Designing an antibody Fv against a bacterial cupin

The target is a bacterial cupin, a member of a family built around a small β-barrel. Its site spans several strands and loops, mixing nonpolar side chains, exposed backbone and a few charges. Nothing here comes from a binding experiment: every structure and outcome is computed.

Target sequence: MATHFTVPHAHFTTGMSVYPVGEGAPMHKHNCDEQVTLLEGTGECEIGGVITPLAYLDSTYIPAGIFHCFRNMGTTPMRILWVYDTVRVTRTFAADGIEVEHLSPADLMGNALSQ

Starting Fv: VH: QVQLQQSGADLVRPGASVKLSCTASGFSYTISMIHWVKQRPEQGLEWIGRIITASGVTKYAPKFQDKATLTADTSSNTAYLQLSSLTSEDTAVYYCGRSHSLESWGQGTTLTVSS VL: DIVMTQSQKLMSTSVGDRVSITCKASQIVGFELAWYQQKPGQSPKPLIYLLDQRYTGVPDRFTGSGSGTDFTLTINNVQSDDLADYFCLQYVKYPRTFGAGTKLELK

The predicted pose of the binder on its target:
């Protein structure tokens, strides 16, 4: 699962996620811009239908409203650092189309969907 | 742009096994999720399973779990579908497809199982 | 398993017409629905992913729409090159499942 933190009065949200091989961040979109950087392992991202392999320190920019996901297609755990450019983040999972608050029970259930 | 090249048509006897191949070519991408799909006129398209080529991690449809074996060789960018204990029900066109949404398809391999 | 039903097996049309091909899921699919075109002797050609997103090179006369369990592929200004089988795919759950297809032909 993810390690994240919130600083009171911050203007962004940041954290880290670690995914086992064959798992990843499921297809979703959010209300804000996001940057994601690969810190460990290898993987791929799909952003707006374009699939790009990811290596150490590759960074992605994900505009608000664009469906995207991250997949661990390698042989070791994949660690990503993510930054949202707002403090009130909502996410909409492609599997059900329902917008939920980031880190709410519904968000955590949606994020656990199988790849 | 990745292209998927499948092995040529095959005619085999009942009870035998066959190994079909799917080789990826194109710039920049050698780690992939490869799906296999069976097509028959009366039964349409049936998903067999998928493999994450770098790790060998697989998922199978229940009806194919005892029929199909998926493997991969990352050094040759090739995924394989092995079908065992062949019967006339295995006569079909078999496709490989790449990615979560099957965004790329091979040309198909016709398998005929006949006495 | 999610059953994908395309109730129309065959549709007849004329060049320039607007055609709507439907696909119904037995469970919620959300946005993870794709559409494919297949001509005789060829592999499926991807048209639409994530409900309504066109793959590169797909003409804008092809439009995906729908929600939840009810989905539509609309072809505006049908061309003779559009004569083919069309089928949907849900990729929200394993096993992946396809509709049985809708054949589009000229009157």
């Amino acid at each position: 699962m993810a390690t994240h933190f919130t600083v009171p009065h911050a203007h962004f949200t940041t954290g880290m996620s670690v995914y086992p091989v064959g798992e990843g961040a499921p297809m979703h979109k959010h209300n804000c811009d996001e940057q994601v950087t690969l810190l460990e392992g290898t993987g791929e991202c799909e952003i707006g239908g374009v699939i790009t392999p990811l290596a150490y320190l590759d960074s992605t920019y994900i505009p608000a409203g664009i469906f995207h996901c991250f997949r661990n297609m390698g042989t070791t755990p994949m660690r990503i650092l993510w930054v949202y450019d707002t403090v009130r983040v909502t996410r909409t999972f492609a599997a059900d189309g329902i917008e939920v608050e980031h880190l709410s029970p519904a968000d955590l259930m949606g994020n656990a969907l199988s790849q | 742009q990745v292209q998927l090249q499948q092995s040529g048509a095959d005619l085999v006897r009942p009870g035998a096994s066959v190994k079909l191949s799917c080789t990826a070519s194109g710039f920049s991408y050698t780690i992939s999720m490869i799906h296999w799909v069976k097509q028959r006129p009366e039964q349409g398209l049936e998903w067999i399973g998928r493999i994450i080529t770098a790790s060998g991690v697989t998922k199978y449809a229940p009806k194919f779990q005892d029929k199909a074996t998926l493997t991969a060789d990352t050094s040759s960018n090739t995924a394989y579908l092995q079908l065992s204990s062949l019967t006339s029900e295995d006569t079909a066109v078999y496709y490989c497809g790449r990615s979560h949404s099957l965004e790329s398809w091979g040309q198909g391999t016709t398998l005929t199982v006949s006495s | 398993d999610i059953v994908m039903t395309q109730s129309q097996k065959l549709m007849s049309t004329s060049v320039g017409d607007r055609v709507s091909i439907t696909c119904k899921a037995s469970q919620i699919v959300g946005f993870e629905l794709a559409w494919y075109q297949q001509k005789p002797g060829q592999s499926p050609k991807p048209l639409i992913y994530l409900l309504d997103q066109r793959y590169t090179g797909v003409p804008d006369r092809f439009t995906g729409s729908g929600s939840g369990t009810d989905f539509t592929l609309t072809i505006n200004n049908v061309q003779s090159d559009d004569l083919a089988d069309y089928f949907c795919l849900q990729y929200v759950k394993y096993p992946r499942t396809f509709g049985a297809g809708t054949k589009l032909e000229l009157k």

Numbering is sequential along each chain, rather than by an antibody convention. Binder residues are labelled heavy or light, and all others belong to the target. At the start, the heavy chain lies against Gly22, Arg71, Met73 and Gly74. The light chain meets Met27, Gly48, Gly49, Phe67, Gln115 and the loop from Ala94 to Gly97.

Step 1. Changing light glutamate 32 to leucine and light tyrosine 49 to phenylalanine raises predicted affinity. In CDR-L1, the glutamate packs only on Ala94, whereas leucine reaches Met27, Ala94 and Ala95, a nonpolar patch that probably suits it better than a charge. In the framework, light Phe49 gives up tyrosine's hydrogen bond to the Gly48 backbone but still rests on Gly49. This pair forms the current lead.

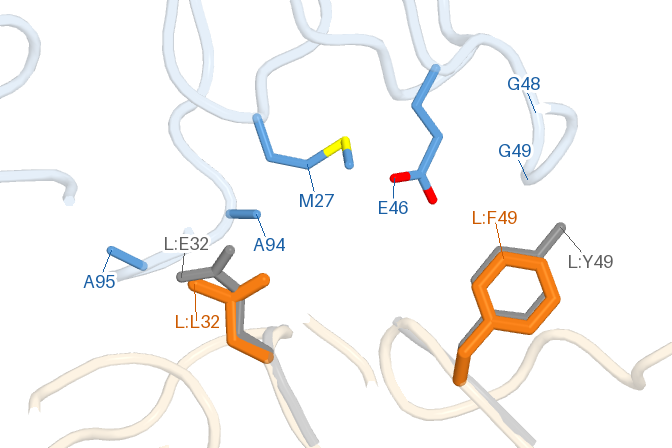
Light Leu32 and Phe49 near Met27, Gly48, Gly49, Ala94 and Ala95, with old side chains gray, new ones orange and target residues blue. In every panel, a dashed line is a polar contact in that particular model; some don't hold up in repeat predictions, and the text doesn't count them.

Step 2. With heavy alanine 54 to lysine, light phenylalanine 49 to tyrosine and light arginine 96 to tyrosine, computed binding goes down. Heavy Lys54 trades alanine's packing on Gly74 for glancing contact with that loop, and light Tyr96 only brushes Gln115. Light Tyr49 restores the hydrogen bond to Gly48, but the set as a whole loses ground and is dropped.

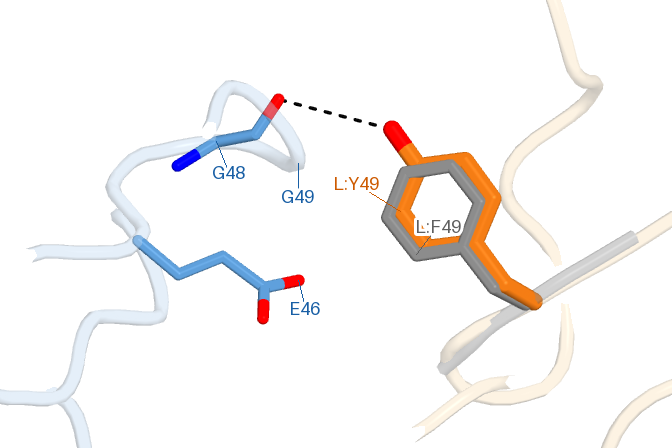
Light phenylalanine 49 to tyrosine, beside Glu46, Gly48 and Gly49.

Step 3. Light glycine 30 to histidine, light valine 92 to glutamine and light tyrosine 94 to glutamine lower predicted affinity. Light His30 packs along Ala95 to Gly97 and hydrogen-bonds to the Asp96 backbone, but glycine's backbone bond with Ala95 disappears, as does light Ile28's contact with Asp96. Light Gln92 stays on Ala95, while light Gln94 swaps packing on Gln115 for a bond to its backbone. Heavy Arg98 even gains a salt bridge with Glu44. The new polar contacts may not repay the cost of shedding water, and the lead stands.

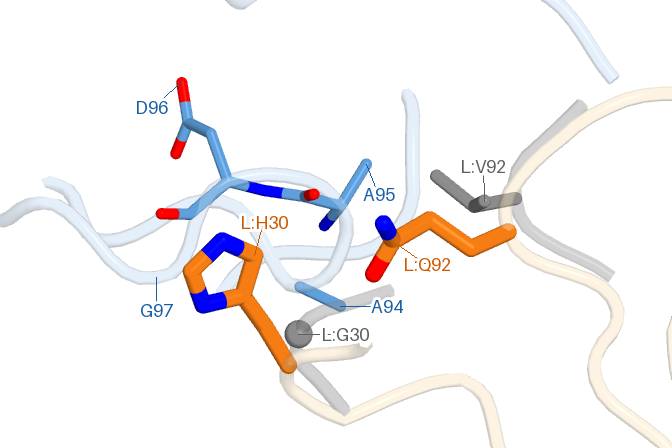
Light glycine 30 to histidine and valine 92 to glutamine, along Ala94 to Gly97.

Step 4. Four heavy substitutions, isoleucine 31 to leucine, arginine 50 to tyrosine, isoleucine 52 to methionine and valine 57 to isoleucine, send computed binding up. In CDR-H2, the longer heavy Ile57 reaches Val21, making a nonpolar contact that valine lacks. Heavy position 52 shifts from Met73 to Gly22, and heavy Met33 also leaves Met73. Heavy positions 31 and 50 have no steady contact before or after. The Val21 contact is a plausible contributor, and all four pass into the current lead.

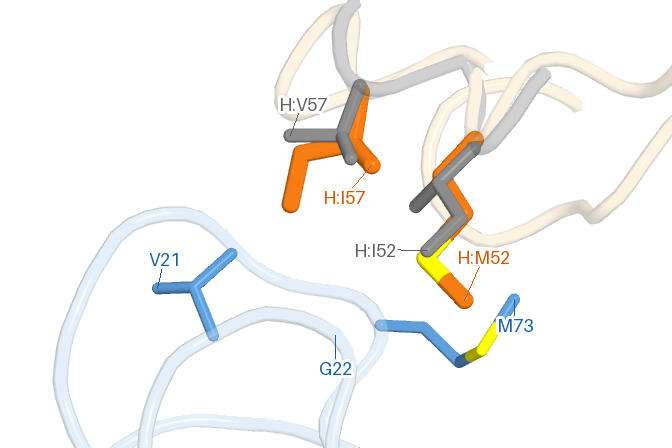
Heavy isoleucine 52 to methionine and valine 57 to isoleucine, near Val21, Gly22 and Met73.

Step 5. After heavy serine 32 to glycine and heavy isoleucine 57 to phenylalanine, predicted affinity is far lower. The aromatic ring fails to keep isoleucine's contact with Val21. Heavy position 32 only grazes Met73 either way, although glycine may loosen CDR-H1. Neither is kept.

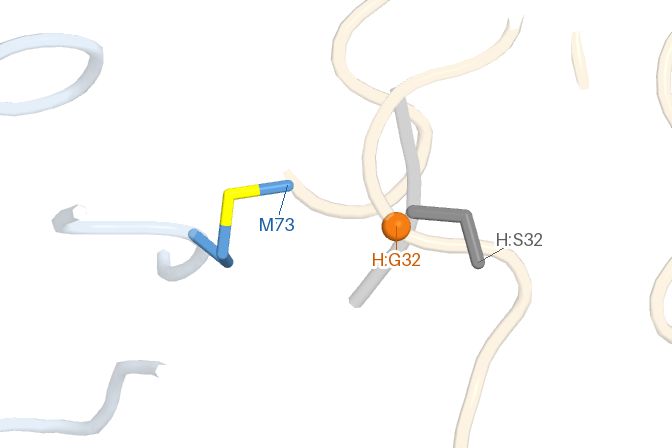
Heavy serine 32 to glycine, beside Met73.

Step 6. Heavy histidine 100 to tyrosine, light leucine 50 to lysine, light valine 92 to phenylalanine and light arginine 96 to valine make computed binding fall sharply. The variant has no reliable placement on the target, so only the lead's contacts offer clues. There, heavy His100 in CDR-H3 packs on Arg71 and hydrogen-bonds to it and to the Gln115 backbone, a geometry tyrosine may not reproduce. Lysine would also put a charge where light Leu50 meets the nonpolar Met27 and Phe67. The lead is unchanged.

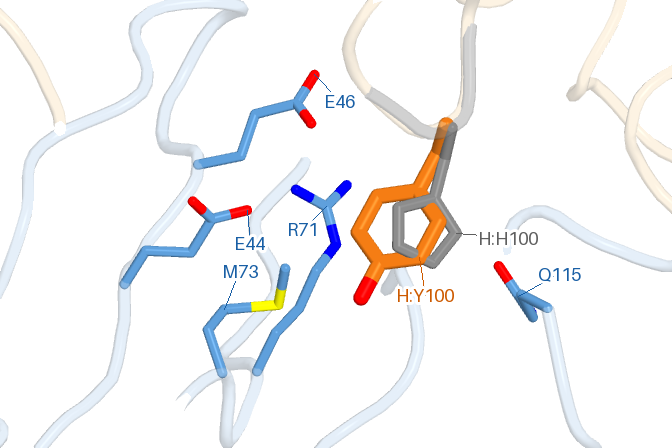
Heavy histidine 100 to tyrosine, overlaid on the earlier pose near Glu44, Arg71, Met73 and Gln115.

Step 7. With heavy leucine 31 to valine, light leucine 32 to tryptophan and light phenylalanine 49 to tryptophan, predicted affinity is much lower. The binding position becomes uncertain, and the set is discarded. Tryptophan may be too bulky where light Leu32 fits among Met27, Ala94 and Ala95, or where light Phe49 lies on Gly48 and Gly49.

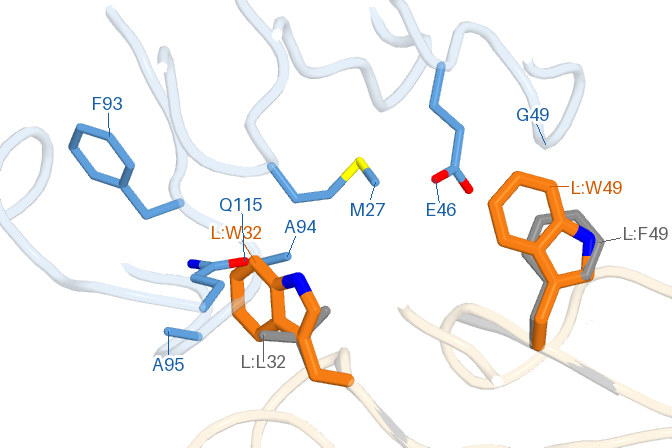
Tryptophans at light 32 and 49, overlaid on the earlier pose near Met27, Gly49, Ala94 and Ala95.

Step 8. Computed binding goes far down with heavy leucine 31 to phenylalanine, heavy arginine 98 to isoleucine, light leucine 32 to phenylalanine and light leucine 50 to threonine. No dependable complex emerges, and the lead holds. The original heavy residues touch little, but both light leucines pack on Met27. A rigid ring at one and a short polar side chain at the other could spoil that shared patch.

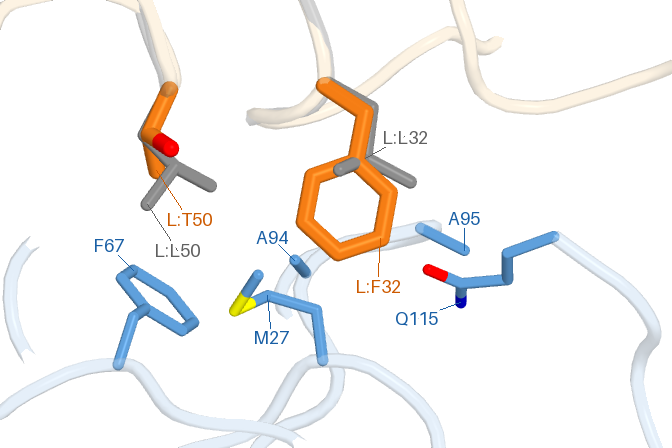
Light leucine 32 to phenylalanine and leucine 50 to threonine, overlaid on the earlier pose near Met27, Phe67 and Ala94.

Step 9. Heavy leucine 31 to asparagine, light valine 29 to tyrosine, light glycine 30 to tyrosine and light leucine 50 to isoleucine greatly reduce predicted affinity. The docking is unresolved and all four are dropped. Two tyrosines could distort CDR-L1 where light Gly30 bonds with the Ala95 backbone, and isoleucine's earlier branch may fit Met27 and Phe67 less well than leucine does.

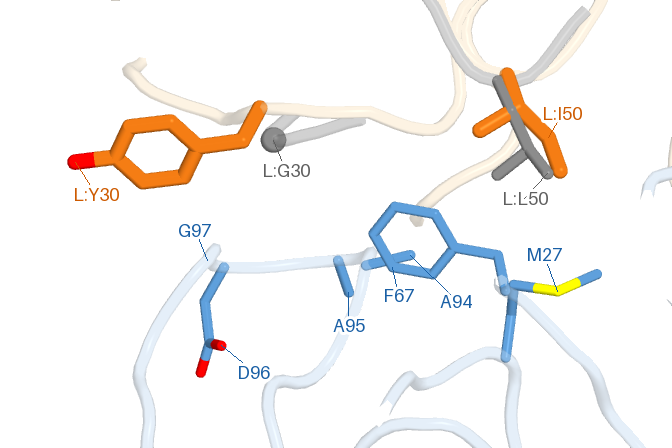
Light glycine 30 to tyrosine and leucine 50 to isoleucine, near Met27, Phe67 and Ala94 to Gly97.

Step 10. With heavy serine 55 to asparagine, heavy serine 99 to arginine, light leucine 32 to alanine and light phenylalanine 49 to valine, computed binding drops steeply. No settled orientation is found, so the lead remains. Both heavy serines lie at the fringe of the site. The smaller light residues would cover less of Met27 and the two glycines, suggesting, alongside step 7, that these positions need a matched size.

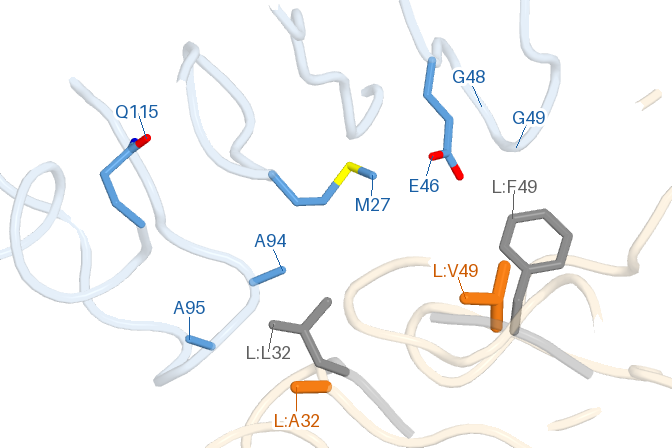
Light leucine 32 to alanine and phenylalanine 49 to valine, near Met27, Gly48, Gly49 and Ala94.

Step 11. Heavy leucine 31 to proline, heavy alanine 54 to lysine and heavy glutamate 103 to aspartate give higher predicted affinity. Their own contacts explain little: heavy Pro31 has no steady partner, heavy Lys54 skims Met73 to Thr75, and heavy Asp103 grazes Ile51. Nearby, however, heavy Tyr29 gains packing on Ile51 and heavy Met33 returns to Met73, perhaps because proline steadies CDR-H1. The same lysine appears in the losing set of step 2, so its own effect is unclear. This variant becomes the current lead.

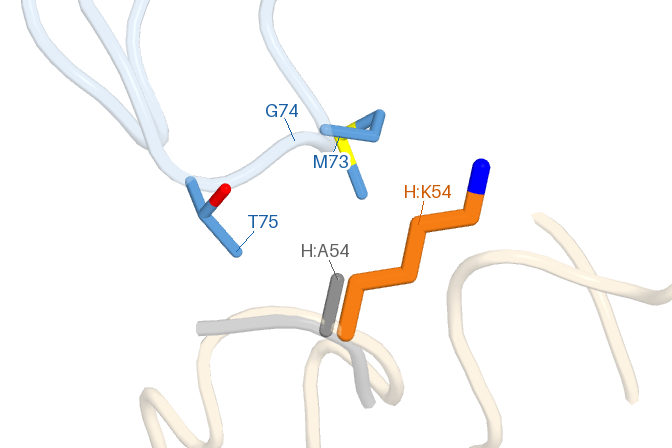
Heavy alanine 54 to lysine, beside Met73, Gly74 and Thr75.

Step 12. Predicted affinity is far lower after heavy serine 32 to leucine, light valine 29 to proline, light glycine 30 to serine and light tyrosine 91 to histidine. In the current lead, heavy Ser32 hydrogen-bonds to Glu44 and packs on Met73, whereas leucine cannot make that bond and only brushes Met73. Light Ser30 bonds to the backbone of Ala95 and Asp96, but light Ile28 leaves Asp96 and light Leu32 leaves Met27. CDR-L1 seems to have shifted, and the set is rejected.

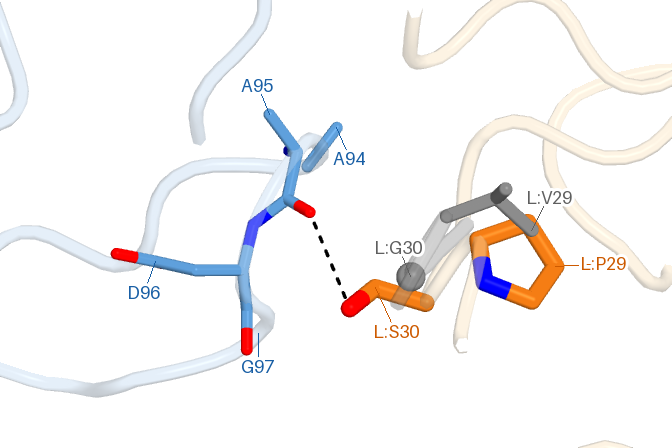
Light glycine 30 to serine and valine 29 to proline, along Ala94 to Gly97.

Step 13. Heavy methionine 52 to isoleucine, heavy serine 99 to glycine, light phenylalanine 49 to tyrosine and light leucine 51 to alanine take computed binding sharply down. Methionine now spans Gly22 and Met73, while the shorter isoleucine reaches only Met73. Light Tyr49 again bonds to the Gly48 backbone, and light Ile28 loses Asp96. These modest shifts do not fully explain so large a fall. The lead is retained.

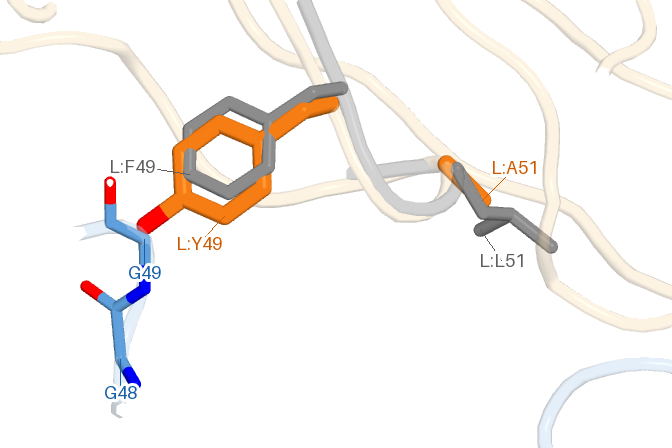
Light phenylalanine 49 to tyrosine and leucine 51 to alanine, with Gly48 and Gly49.

Step 14. Light phenylalanine 49 to leucine and light arginine 96 to isoleucine leave predicted affinity much lower. The complex cannot be modelled with confidence, and neither is kept. Leucine lacks the flat face that phenylalanine lays on Gly48 and Gly49. Light Arg96 only skims Gln115, but it could support neighboring loops, so either substitution may be responsible.

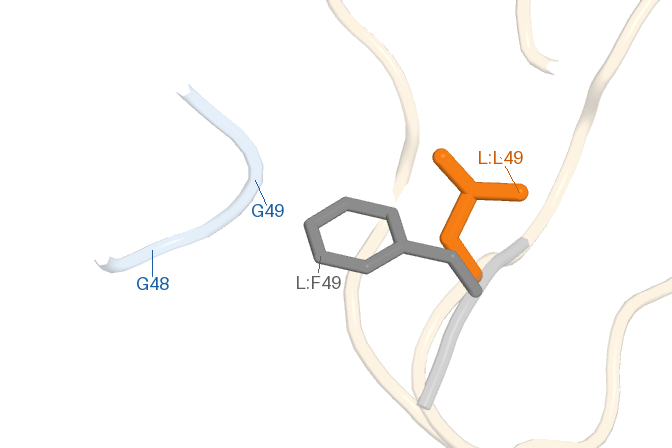
Light phenylalanine 49 to leucine, overlaid on the earlier pose beside Gly48 and Gly49.

Step 15. With heavy tyrosine 29 to tryptophan, heavy serine 99 to asparagine, light glycine 30 to valine and light phenylalanine 31 to tryptophan, computed binding goes down heavily. No credible arrangement is found, and the lead stays. Heavy Tyr29 hydrogen-bonds to Glu44 and packs on Ile51 and Pro53. Light Phe31 sits against Phe67, Ala94 and Gly97, with a backbone bond to Ala94. Larger rings may disrupt both fits, and valine may strain the backbone at light position 30.

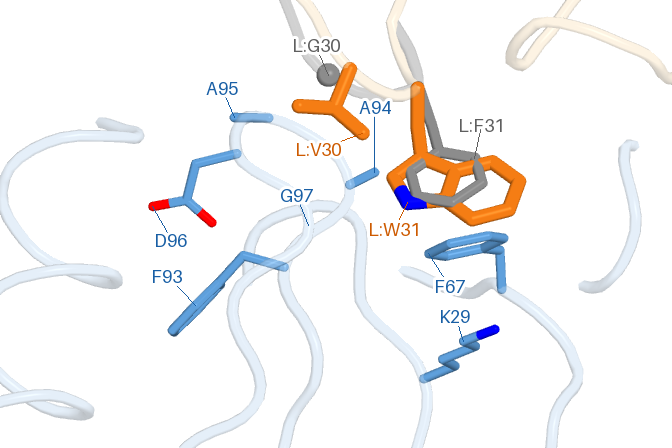
Light phenylalanine 31 to tryptophan and glycine 30 to valine, near Phe67 and Ala94 to Gly97.

The best design is the lead from step 11, with far higher predicted affinity than the start and a confidently modelled interface. It carries heavy Pro31, Tyr50, Met52, Lys54, Ile57 and Asp103, with light Leu32 and Phe49.

Final Fv: VH: QVQLQQSGADLVRPGASVKLSCTASGFSYTPSMIHWVKQRPEQGLEWIGYIMTKSGITKYAPKFQDKATLTADTSSNTAYLQLSSLTSEDTAVYYCGRSHSLDSWGQGTTLTVSS VL: DIVMTQSQKLMSTSVGDRVSITCKASQIVGFLLAWYQQKPGQSPKPLIFLLDQRYTGVPDRFTGSGSGTDFTLTINNVQSDDLADYFCLQYVKYPRTFGAGTKLELK

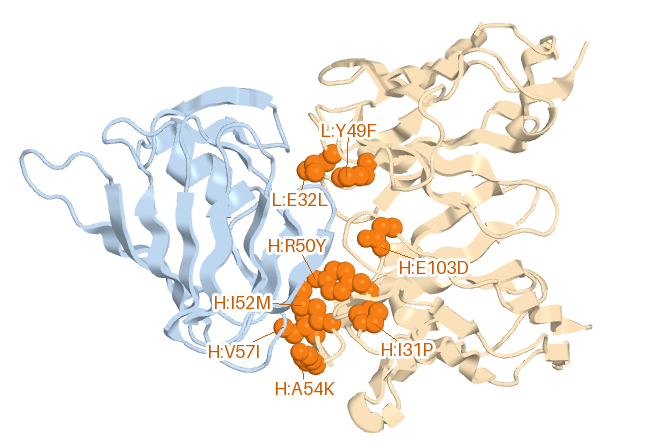
The final complex, with the target pale blue, the binder pale orange and side chains that differ from the start as orange spheres.

Because no substitution is tested alone, the preferences at each position are inferences. On the light chain, the predictions favor Gly30 and Phe31 pairing backbone to backbone with the target's Ala95 and Ala94, flanked by Ile28 on Asp96. They favor leucines at light 32 and 50 around Met27, and a flat phenylalanine at light 49 over the two glycines. Light Val92 and Tyr94 add packing on Ala95 and Gln115.

On the heavy chain, they favor hydroxyls at Tyr29 and Ser32 for the target's Glu44, and His100 against Arg71. Aliphatic side chains suit the nonpolar edge, with heavy Met33 and Met52 on Met73 and heavy Ile57 on Val21. The predictions argue against adding a side chain at light 30, resizing the well-fitted nonpolar residues, or giving up close packing for an extra hydrogen bond.